# A minibinder against ribosomal protein L7ae

The starting design was a helical minibinder of 90 residues, modelled with a long loop and its second helix lying across the 50S ribosomal protein L7ae of a Nitrosopumilales archaeon. Everything said here about binding is inferred from computed structures, and nothing was measured.

Target sequence: MAKILEKAVKDGMKEGKCIMGTKQAITSVKNSKLIVLSNSIPQDALEKIRGAAKNGKVSTIDFNGSSVELGKLCGVQYRVSTLSLSSMNESDLKSILKESKREVE

Starting design: SLIERLSPAQRRRLAEVARELLAEARREGEFEDEMPDPAGLSDDSAIRAFAGRGPMPWEALREIIAVLNEPDYERQAREIYRRHRRRAQQ

The predicted pose of the binder on its target:
Amino acid sequence: MAKILEKAVKDGMKEGKCIMGTKQAITSVKNSKLIVLSNSIPQDALEKIRGAAKNGKVSTIDFNGSSVELGKLCGVQYRVSTLSLSSMNESDLKSILKESKREVE
Amino acid sequence: SLIERLSPAQRRRLAEVARELLAEARREGEFEDEMPDPAGLSDDSAIRAFAGRGPMPWEALREIIAVLNEPDYERQAREIYRRHRRRAQQ
């Protein structure tokens, strides 16, 4: 996963542009630019957030790390399964999505 | 950033308030993530956990920061947070 994503998350945490938590991300999906999913997110939570993101037409990406690692990136001492970014640079968003698509393929 | 400019004393006060308000939110069923008891979070984790709950807590945090140097900051912080929460629920 690109350093662009890591920087966007760190900057967003400093500016109040991140929302941690699957329930909170679902609730705020209409205001999200990007939803980041840890590779250890429970299946039932994954289905819920993917459904909400599809309905809200918000892109999701898979973070190359567990919920422990995503929590560490957010600067907290606990797991974060889902992270929503409410705003981000459009060029960075395109780069992240393009790179994520290639990694899946 | 707004949080990075806090003095150490202000950061400790903000963390104390954040832990209290997170505990309140958890009792009200607002969390599904694996956040442990807010009382056990470090100062930085408590502040980040509170700020990272979305736009409403972020806006409340901005107002709370403005009162951190006042003797009754805890009472004011609770009033600020609860006012924002009520508005978000309407």
């Amino acid at each position: 996963m690109a350093k662009i994503l890591e920087k966007a998350v760190k900057d967003g945490m400093k500016e109040g542009k991140c929302i941690m938590g699957t329930k909170q991300a679902i609730t705020s999906v209409k205001n999200s630019k990007l939803i980041v999913l840890s590779n250890s997110i429970p299946q039932d939570a994954l289905e819920k957030i993917r459904g909400a993101a599809k309905n809200g037409k918000v892109s999701t990406i898979d973070f190359n790390g567990s919920s422990v690692e995503l929590g560490k990136l957010c600067g907290v001492q606990y797991r974060v399964s889902t992270l929503s970014l409410s705003s981000m640079n459009e060029s960075d968003l395109k780069s992240i999505l393009k790179e994520s698509k290639r990694e899946v393929e | 950033s707004l949080i990075e400019r806090l003095s150490p004393a202000q950061r400790r006060r903000l963390a104390e308030v954040a832990r209290e308000l997170l505990a309140e939110a958890r009792r009200e069923g607002e969390f599904e993530d694996e956040m442990p008891d807010p009382a056990g979070l470090s100062d930085d984790s408590a502040i980040r956990a509170f700020a990272g709950r979305g736009p409403m807590p972020w806006e409340a945090l901005r107002e709370i920061i403005a009162v951190l140097n006042e003797p009754d900051y805890e009472r004011q912080a609770r009033e600020i947070y609860r006012r924002h929460r009520r508005r978000a629920q309407q």

Much of the interface lay along one target loop. The binder's Met35, Pro36, Leu41 and Ala49 gathered around the target's Tyr78, while its Ser42, Ser45 and Arg48 hydrogen-bonded to the target's Gln77 and Gly75. Nearby, binder Gly52 paired backbone to backbone with Met20 in a target strand. Further out, binder Trp58 rested on target Glu15 and Gly16, and binder Glu4 formed a salt bridge with target Lys14.

Each step made replacements in the binder and was compared with the working design, the best one up to that point.

## The long loop and the outlying contacts

Step 1, M35P, replaced a loop methionine that lay against the target's Tyr78. Predicted binding was weaker, and the variant could not be placed reliably on the target. Proline restricts the backbone, which may not have suited the loop in this design.

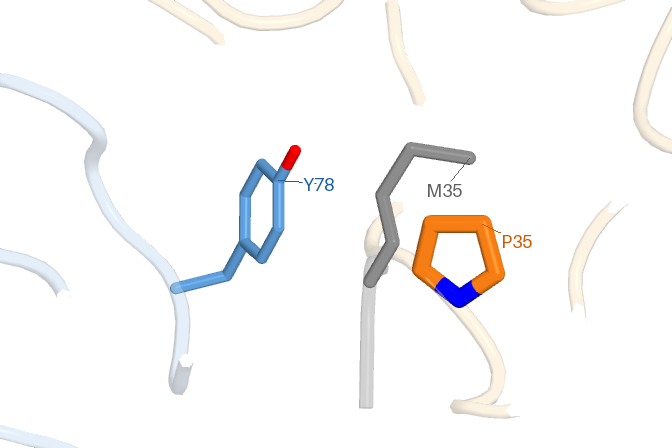
M35P beside target Tyr78, with the old side chain gray, the new one orange and target residues blue, as in all the close-ups. Each close-up shows one of several predicted models, with close polar atoms joined by dashes; the text counts only contacts that most of the models share.

Step 2 was E30Y, at a loop glutamate that only grazed the target's Lys23 and Gln24. The variant was predicted to bind much more weakly, and its position on the target was uncertain. Such faint original contacts do not explain so large a loss.

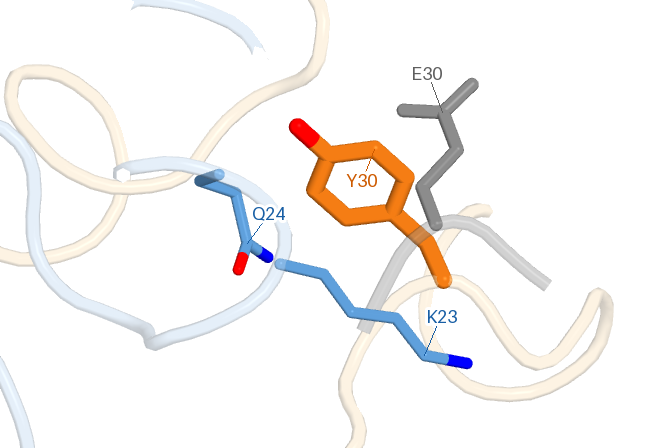
E30Y with target Lys23 and Gln24.

In step 3, E34V+W58Q changed the glutamate lying against target Arg79 and the tryptophan covering target Glu15 and Gly16. Predicted binding was far weaker, with no dependable placement. Losing either an acid beside an arginine or a broad ring over the target surface could have been costly.

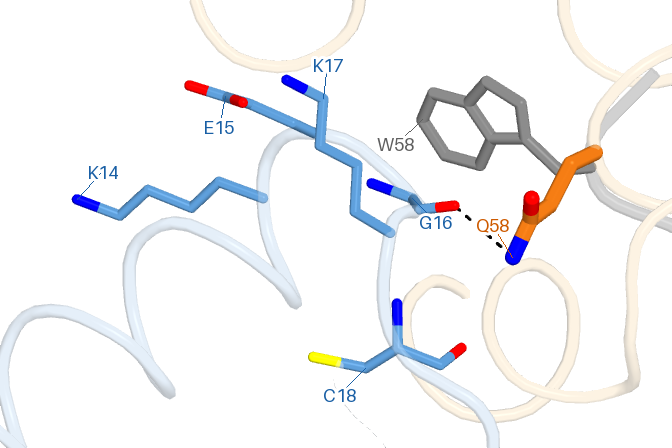
W58Q with the target stretch from Lys14 to Cys18.

Step 4, W58E+E74R, replaced the same tryptophan along with a helix 4 glutamate that had no lasting contact with the target. Again predicted binding was much weaker and the docking unclear. The missing ring is the factor shared with step 3, and it plausibly suits the exposed surface at target Gly16 better than a slim polar chain does. Neither step changed it alone, however.

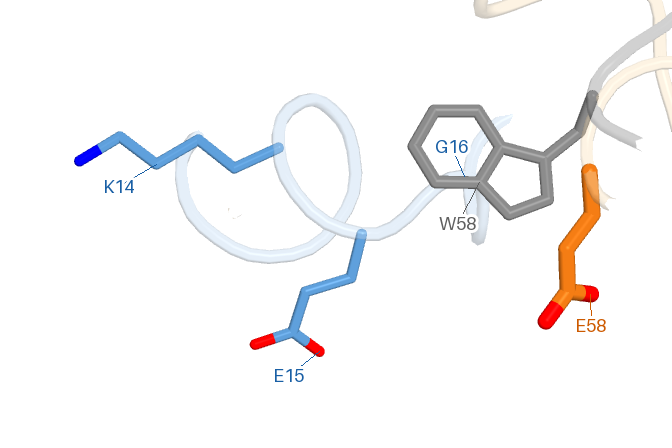
W58E near target Lys14, Glu15 and Gly16, with the variant laid onto the earlier design's pose.

D33Y, in step 5, put an aromatic ring in place of a loop aspartate that brushed the target's Thr22. This variant was predicted to bind more weakly and found no well-defined seat. Aspartate often helps shape turns, so the cost may have arisen within the binder's own loop.

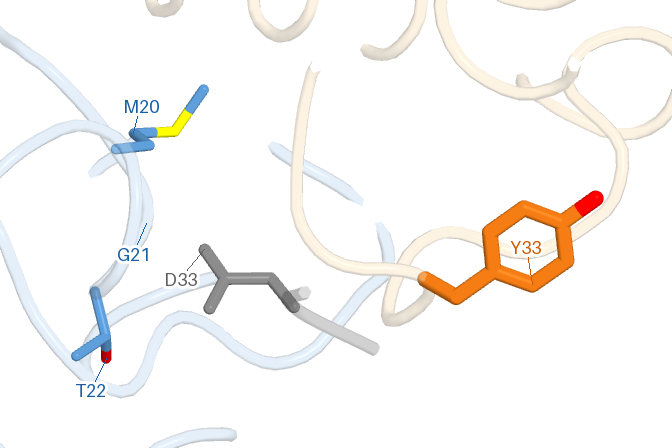
D33Y near target Met20, Gly21 and Thr22, with the variant superposed on the earlier design's pose.

Step 6 changed the neighbouring residue with E32Y, at a glutamate in marginal contact with target Lys23. Predicted binding was weaker here too, without a trustworthy pose. An acid can attract a lysine even without close contact, and that attraction may have been missed.

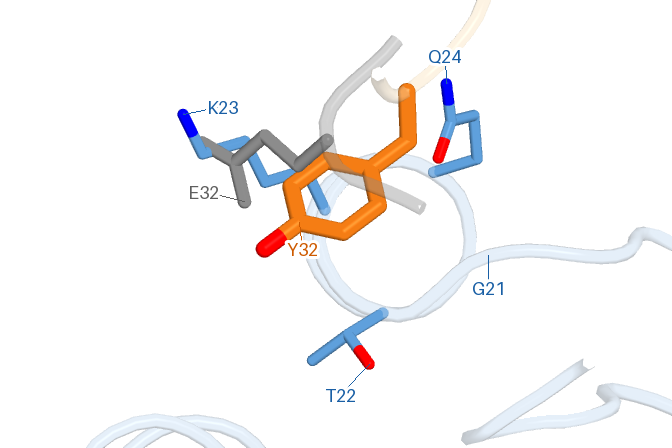
E32Y with target Gly21, Thr22, Lys23 and Gln24.

Step 7 combined S1W+G29I. The terminal serine had leaned on target Lys14, and the glycine's backbone had hydrogen-bonded to target Lys23. The pair was predicted to bind more weakly, and the arrangement of the complex was uncertain. Branched isoleucine may have disfavored the loop shape that glycine allowed, though the tryptophan could also have been responsible.

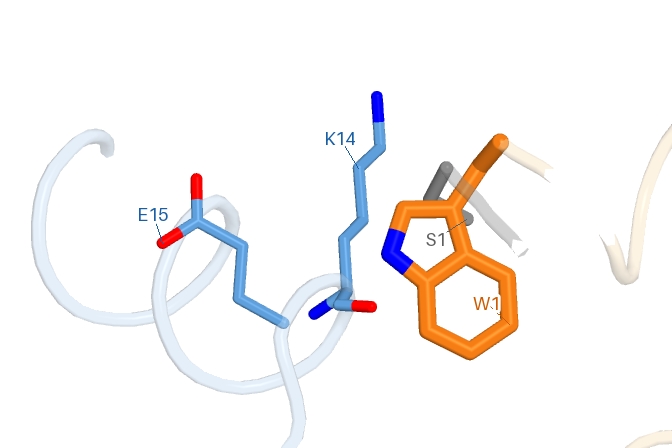
S1W beside target Lys14 and Glu15.

## Helix 2 and its surroundings

Step 8, G52L, added a side chain at the helix 2 glycine whose backbone bonded to that of target Met20. Predicted binding became far weaker, and no reliable complex emerged. Backbone pairing requires the chains to come very close, probably too close to admit a leucine. The starting design therefore remained the working design.

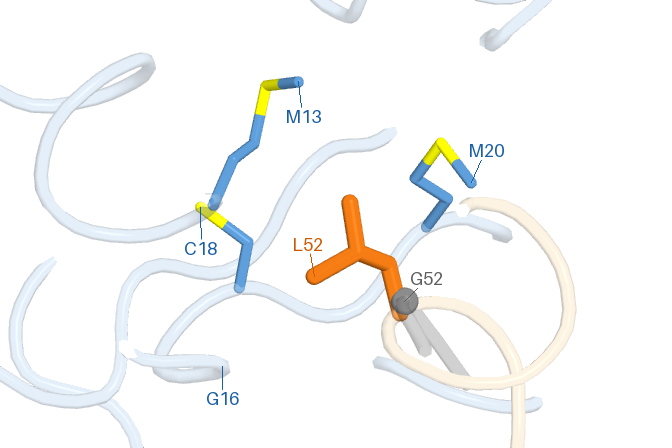
G52L among target Met13, Gly16, Cys18 and Met20.

Step 9 was R53Q+P57F. The arginine, in helix 2, had just reached target Ile19 and Gln24, while the proline, in helix 3, made no persistent target contact. Predicted binding was stronger, and both replacements entered the working design. Binder Gln53 now hydrogen-bonded to target Gln24, whereas Phe57 stayed out of the interface. A shorter, neutral amide may fit better than arginine near the target's Lys23, but the phenylalanine could have helped through the binder's fold, so the credit cannot be assigned.

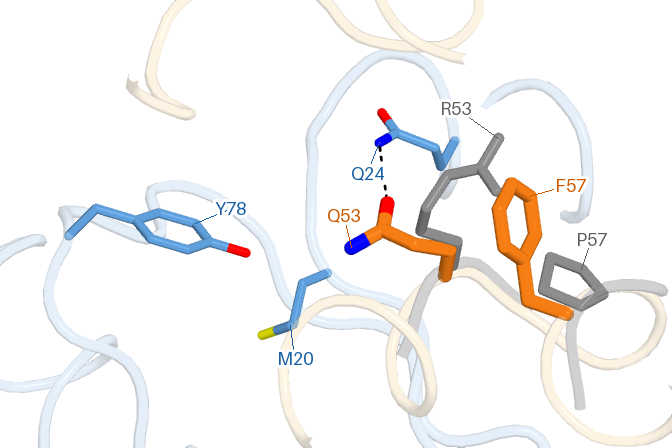
R53Q+P57F, with target Met20, Gln24 and Tyr78.

In step 10, E34T+S45Q altered two hydrogen-bonding residues. The glutamate by now bonded to the backbone and side chain of target Ser81, and the serine sat against target Gln77 and bonded to its backbone. The variant was predicted to bind far more weakly and could not be docked with any certainty. Threonine may be too short to reach Ser81, and glutamine too long for the serine's close approach.

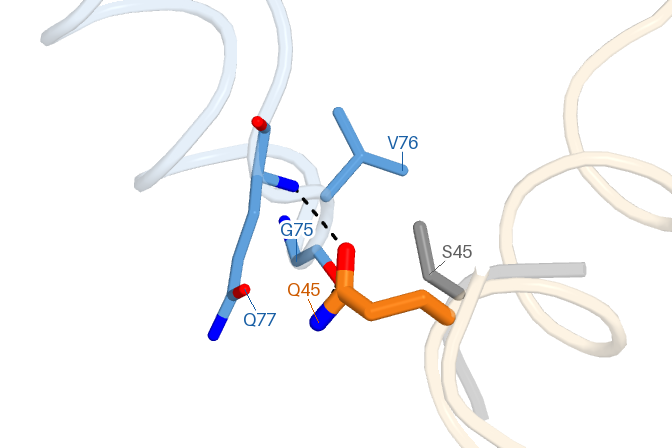
S45Q with target Gly75, Val76 and Gln77.

Step 11, A18L+M35P, enlarged a helix 1 alanine that made no regular target contact and again replaced the methionine on target Tyr78. This time the design was predicted to bind more tightly, and both replacements were carried forward. Binder Pro35 rested on the tyrosine, while Leu18 stayed clear of the target. Binder Glu34 gained a backbone hydrogen bond to target Gln24 and contact with target Val80, and binder Arg48 settled against target Met13.

Proline stacks well on aromatic rings, yet M35P alone had weakened predicted binding in step 1. Its effect seems to depend on context, perhaps on support from Leu18 or on the replacements from step 9.

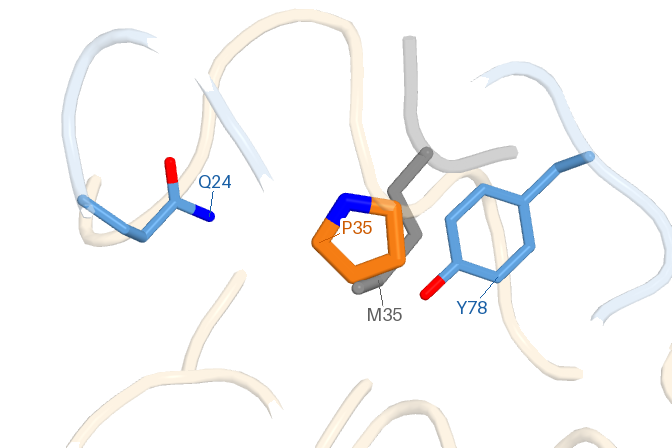
M35P with target Gln24 and Tyr78.

Step 12, S45H+G54F, put rings in place of the serine bonded to the backbone of target Gln77 and a loop glycine that skimmed target Ile19. Predicted binding was much weaker, and the binder's placement was unresolved. Together with step 10, this suggests little spare room at binder position 45, although the phenylalanine might equally have disturbed the turn after helix 2.

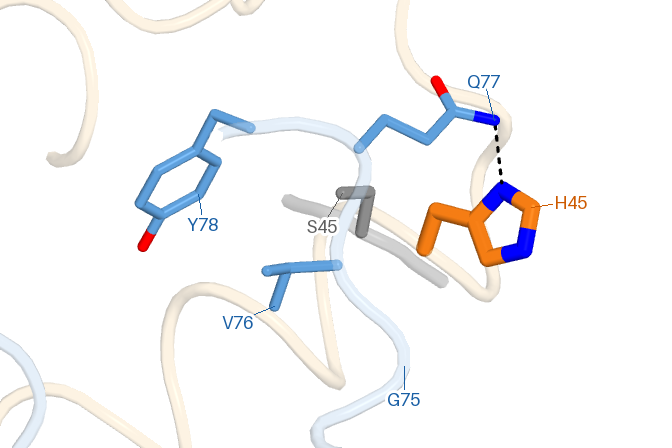
S45H beside target Gly75, Val76, Gln77 and Tyr78.

## The Tyr78 and Ser81 patch and the rim

Step 13 introduced E34M+P35D. The glutamate had been bonded to target Ser81 and Gln24 and in contact with target Val80, and the proline had lain on target Tyr78. The result was far weaker predicted binding. Binder Met34 lay against Tyr78 without the glutamate's hydrogen bonds, and Asp35 hardly reached the ring. The pair probably put each kind of chemistry where it served poorly, with a nonpolar chain at a hydrogen-bonding site and a charge beside an aromatic face.

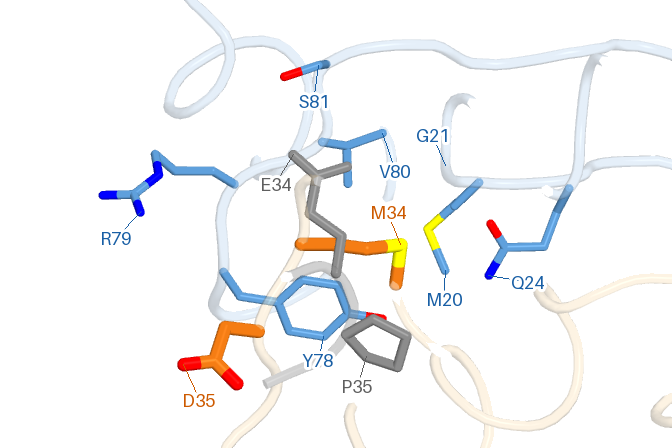
E34M+P35D, with target residues including Gln24, Tyr78, Val80 and Ser81.

P55M, in step 14, replaced a proline at the start of helix 3 that lightly touched target Ile19 and Ser28. The variant was predicted to bind much more weakly. Binder Met55 only brushed target Gly16, and binder Trp58 picked up contact with target Lys14. Proline suits the first turn of a helix, so its likely role was to hold this corner in shape.

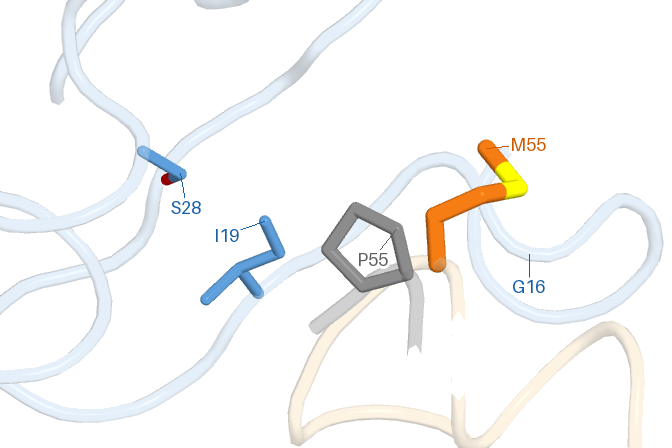
P55M with target Gly16, Ile19 and Ser28.

Step 15, E4A+G52Q, replaced the glutamate salt-bridged to target Lys14 and the glycine paired with target Met20. Predicted binding was far weaker, leaving no credible pose. The lost charge may have contributed, but leucine alone had done similar damage at position 52. That points to crowding by a large side chain, whether polar or not.

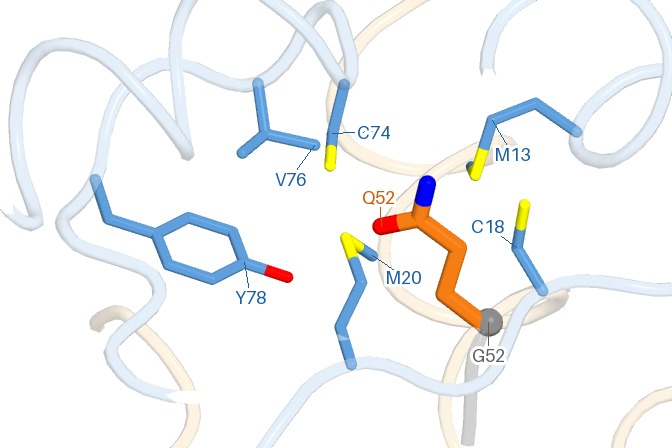
G52Q amid target Met13, Cys18, Met20, Cys74, Val76 and Tyr78, with the variant laid onto the earlier design's pose.

In step 16, S1P+E30P placed prolines at two residues with only glancing contacts, the serine with target Lys14 and the glutamate with target Lys23. This design was predicted to bind far more weakly. Binder Pro1 made no lasting contact, and Pro30 still grazed Lys23. Nearby, binder Gly29 lost its backbone bond to that lysine, and binder Glu34 lost its hold on target Gln24 and Val80. Those losses suggest that Pro30 distorted the loop, though it was not tested separately.

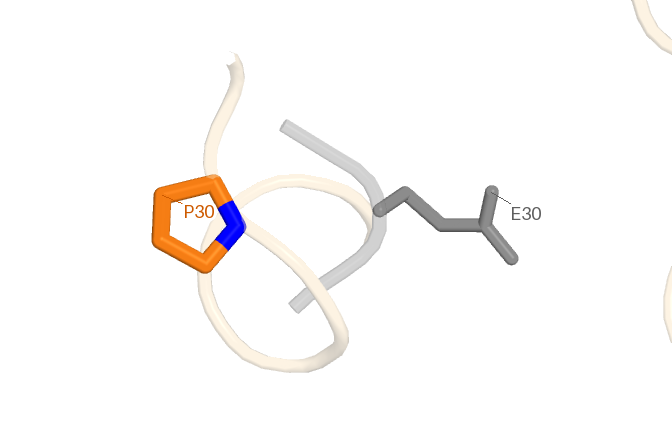
E30P, with the old binder laid onto the new pose and no target residue near enough to draw.

Step 17, I64V, trimmed a methyl group from a helix 3 residue that lay outside the interface. Predicted binding was weaker. The valine did not engage the target either, so the contacts offer no explanation, but looser packing within the binder is possible.

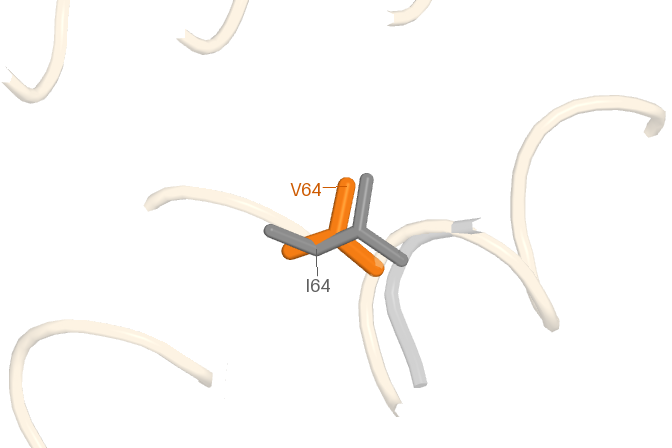
I64V, with no target residue close enough to be shown.

Step 18 returned to E30Y, at the glutamate that still only skirted target Lys23. Now the variant was predicted to bind more tightly, and the tyrosine joined the working design. It made just faint contact with target Lys23 and Gln24, too little to account for the gain. The same replacement had been very costly in step 2, so the replacements adopted since then presumably changed how the loop accommodated it.

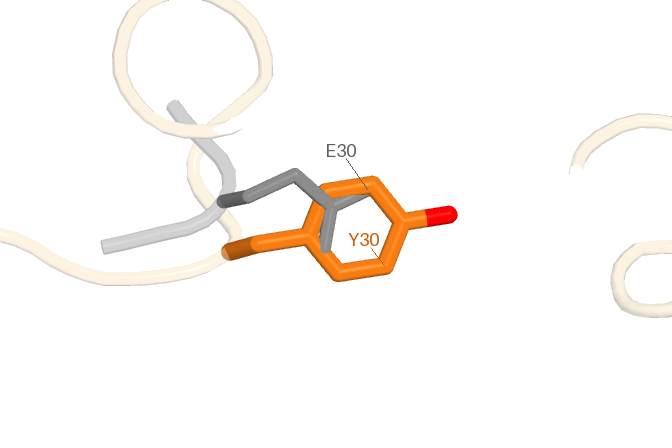
E30Y, with no target residue within drawing range.

Step 19 was E34F+A49F. The glutamate had lain along target Arg79, Val80 and Ser81, bonding to Ser81 and Gln24, while the alanine had sat against target Tyr78. Predicted binding was much weaker. Binder Phe34 had no consistent target contact. Phe49 kept the contact with Tyr78 and added a backbone hydrogen bond to it, and binder Arg48 gained a bond to the backbone of target Cys74. These additions apparently could not offset losing the glutamate's network, although the bulk of Phe49 may itself have carried a cost.

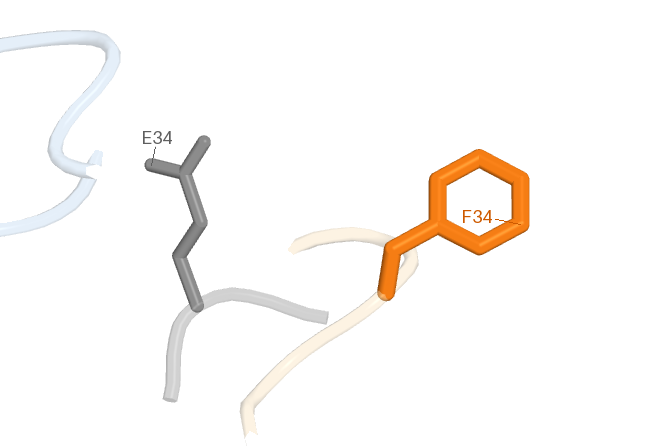
E34F, with the old binder superposed on the new pose and no target residue near enough to draw.

## The resulting complex

The best design overall was the one from step 18, carrying A18L+E30Y+M35P+R53Q+P57F. It was predicted to bind far more tightly than the starting design, and its modelled interface was well defined.

Final design: SLIERLSPAQRRRLAEVLRELLAEARREGYFEDEPPDPAGLSDDSAIRAFAGQGPMFWEALREIIAVLNEPDYERQAREIYRRHRRRAQQ

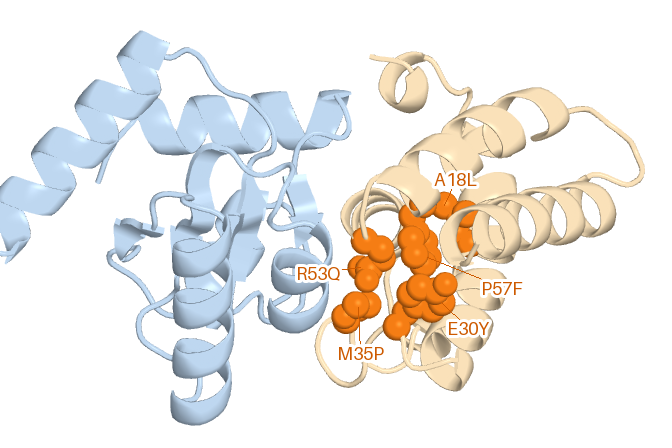
The whole final complex, with the target pale blue, the binder pale orange and the side chains that differ from the start as orange spheres.

## What this target wants from a binder

The predictions favor a close fit along the target loop from Gly75 to Ser81. Target Tyr78 was surrounded by the binder's nonpolar Pro35, Pro36, Leu41 and Ala49. Target Gln77 took hydrogen bonds from the backbone of binder Gly40 and from the small Ser42 and Ser45, while binder Arg48 bonded to the backbone of target Gly75 and lay against target Met13 and Val76. At binder position 34, glutamate appears best suited to reach target Ser81. Every variant that replaced Glu34 or enlarged Ser45 was predicted to bind much more weakly, though each carried a second replacement.

Beside the target's strand, the predictions favor glycine at binder position 52 for backbone pairing with Met20, and glutamine at 53 provided a partner for target Gln24. At the rim, they support keeping the broad ring of Trp58 over target Glu15 and Gly16. Binder Glu4 and the backbone of Gly29 held the target's Lys14 and Lys23, although neither was tested alone.

The changes to avoid are bulk at binder position 52 and probably 45, an acid against target Tyr78, proline at 30, and loss of Pro55 or Ile64. Binder Leu18 and Phe57 arrived in favorable steps without engaging the target, and Pro35 and Tyr30 were favored only after other replacements were in place. The predictions thus favor preserving the close contacts while judging each loop replacement in the design that will carry it.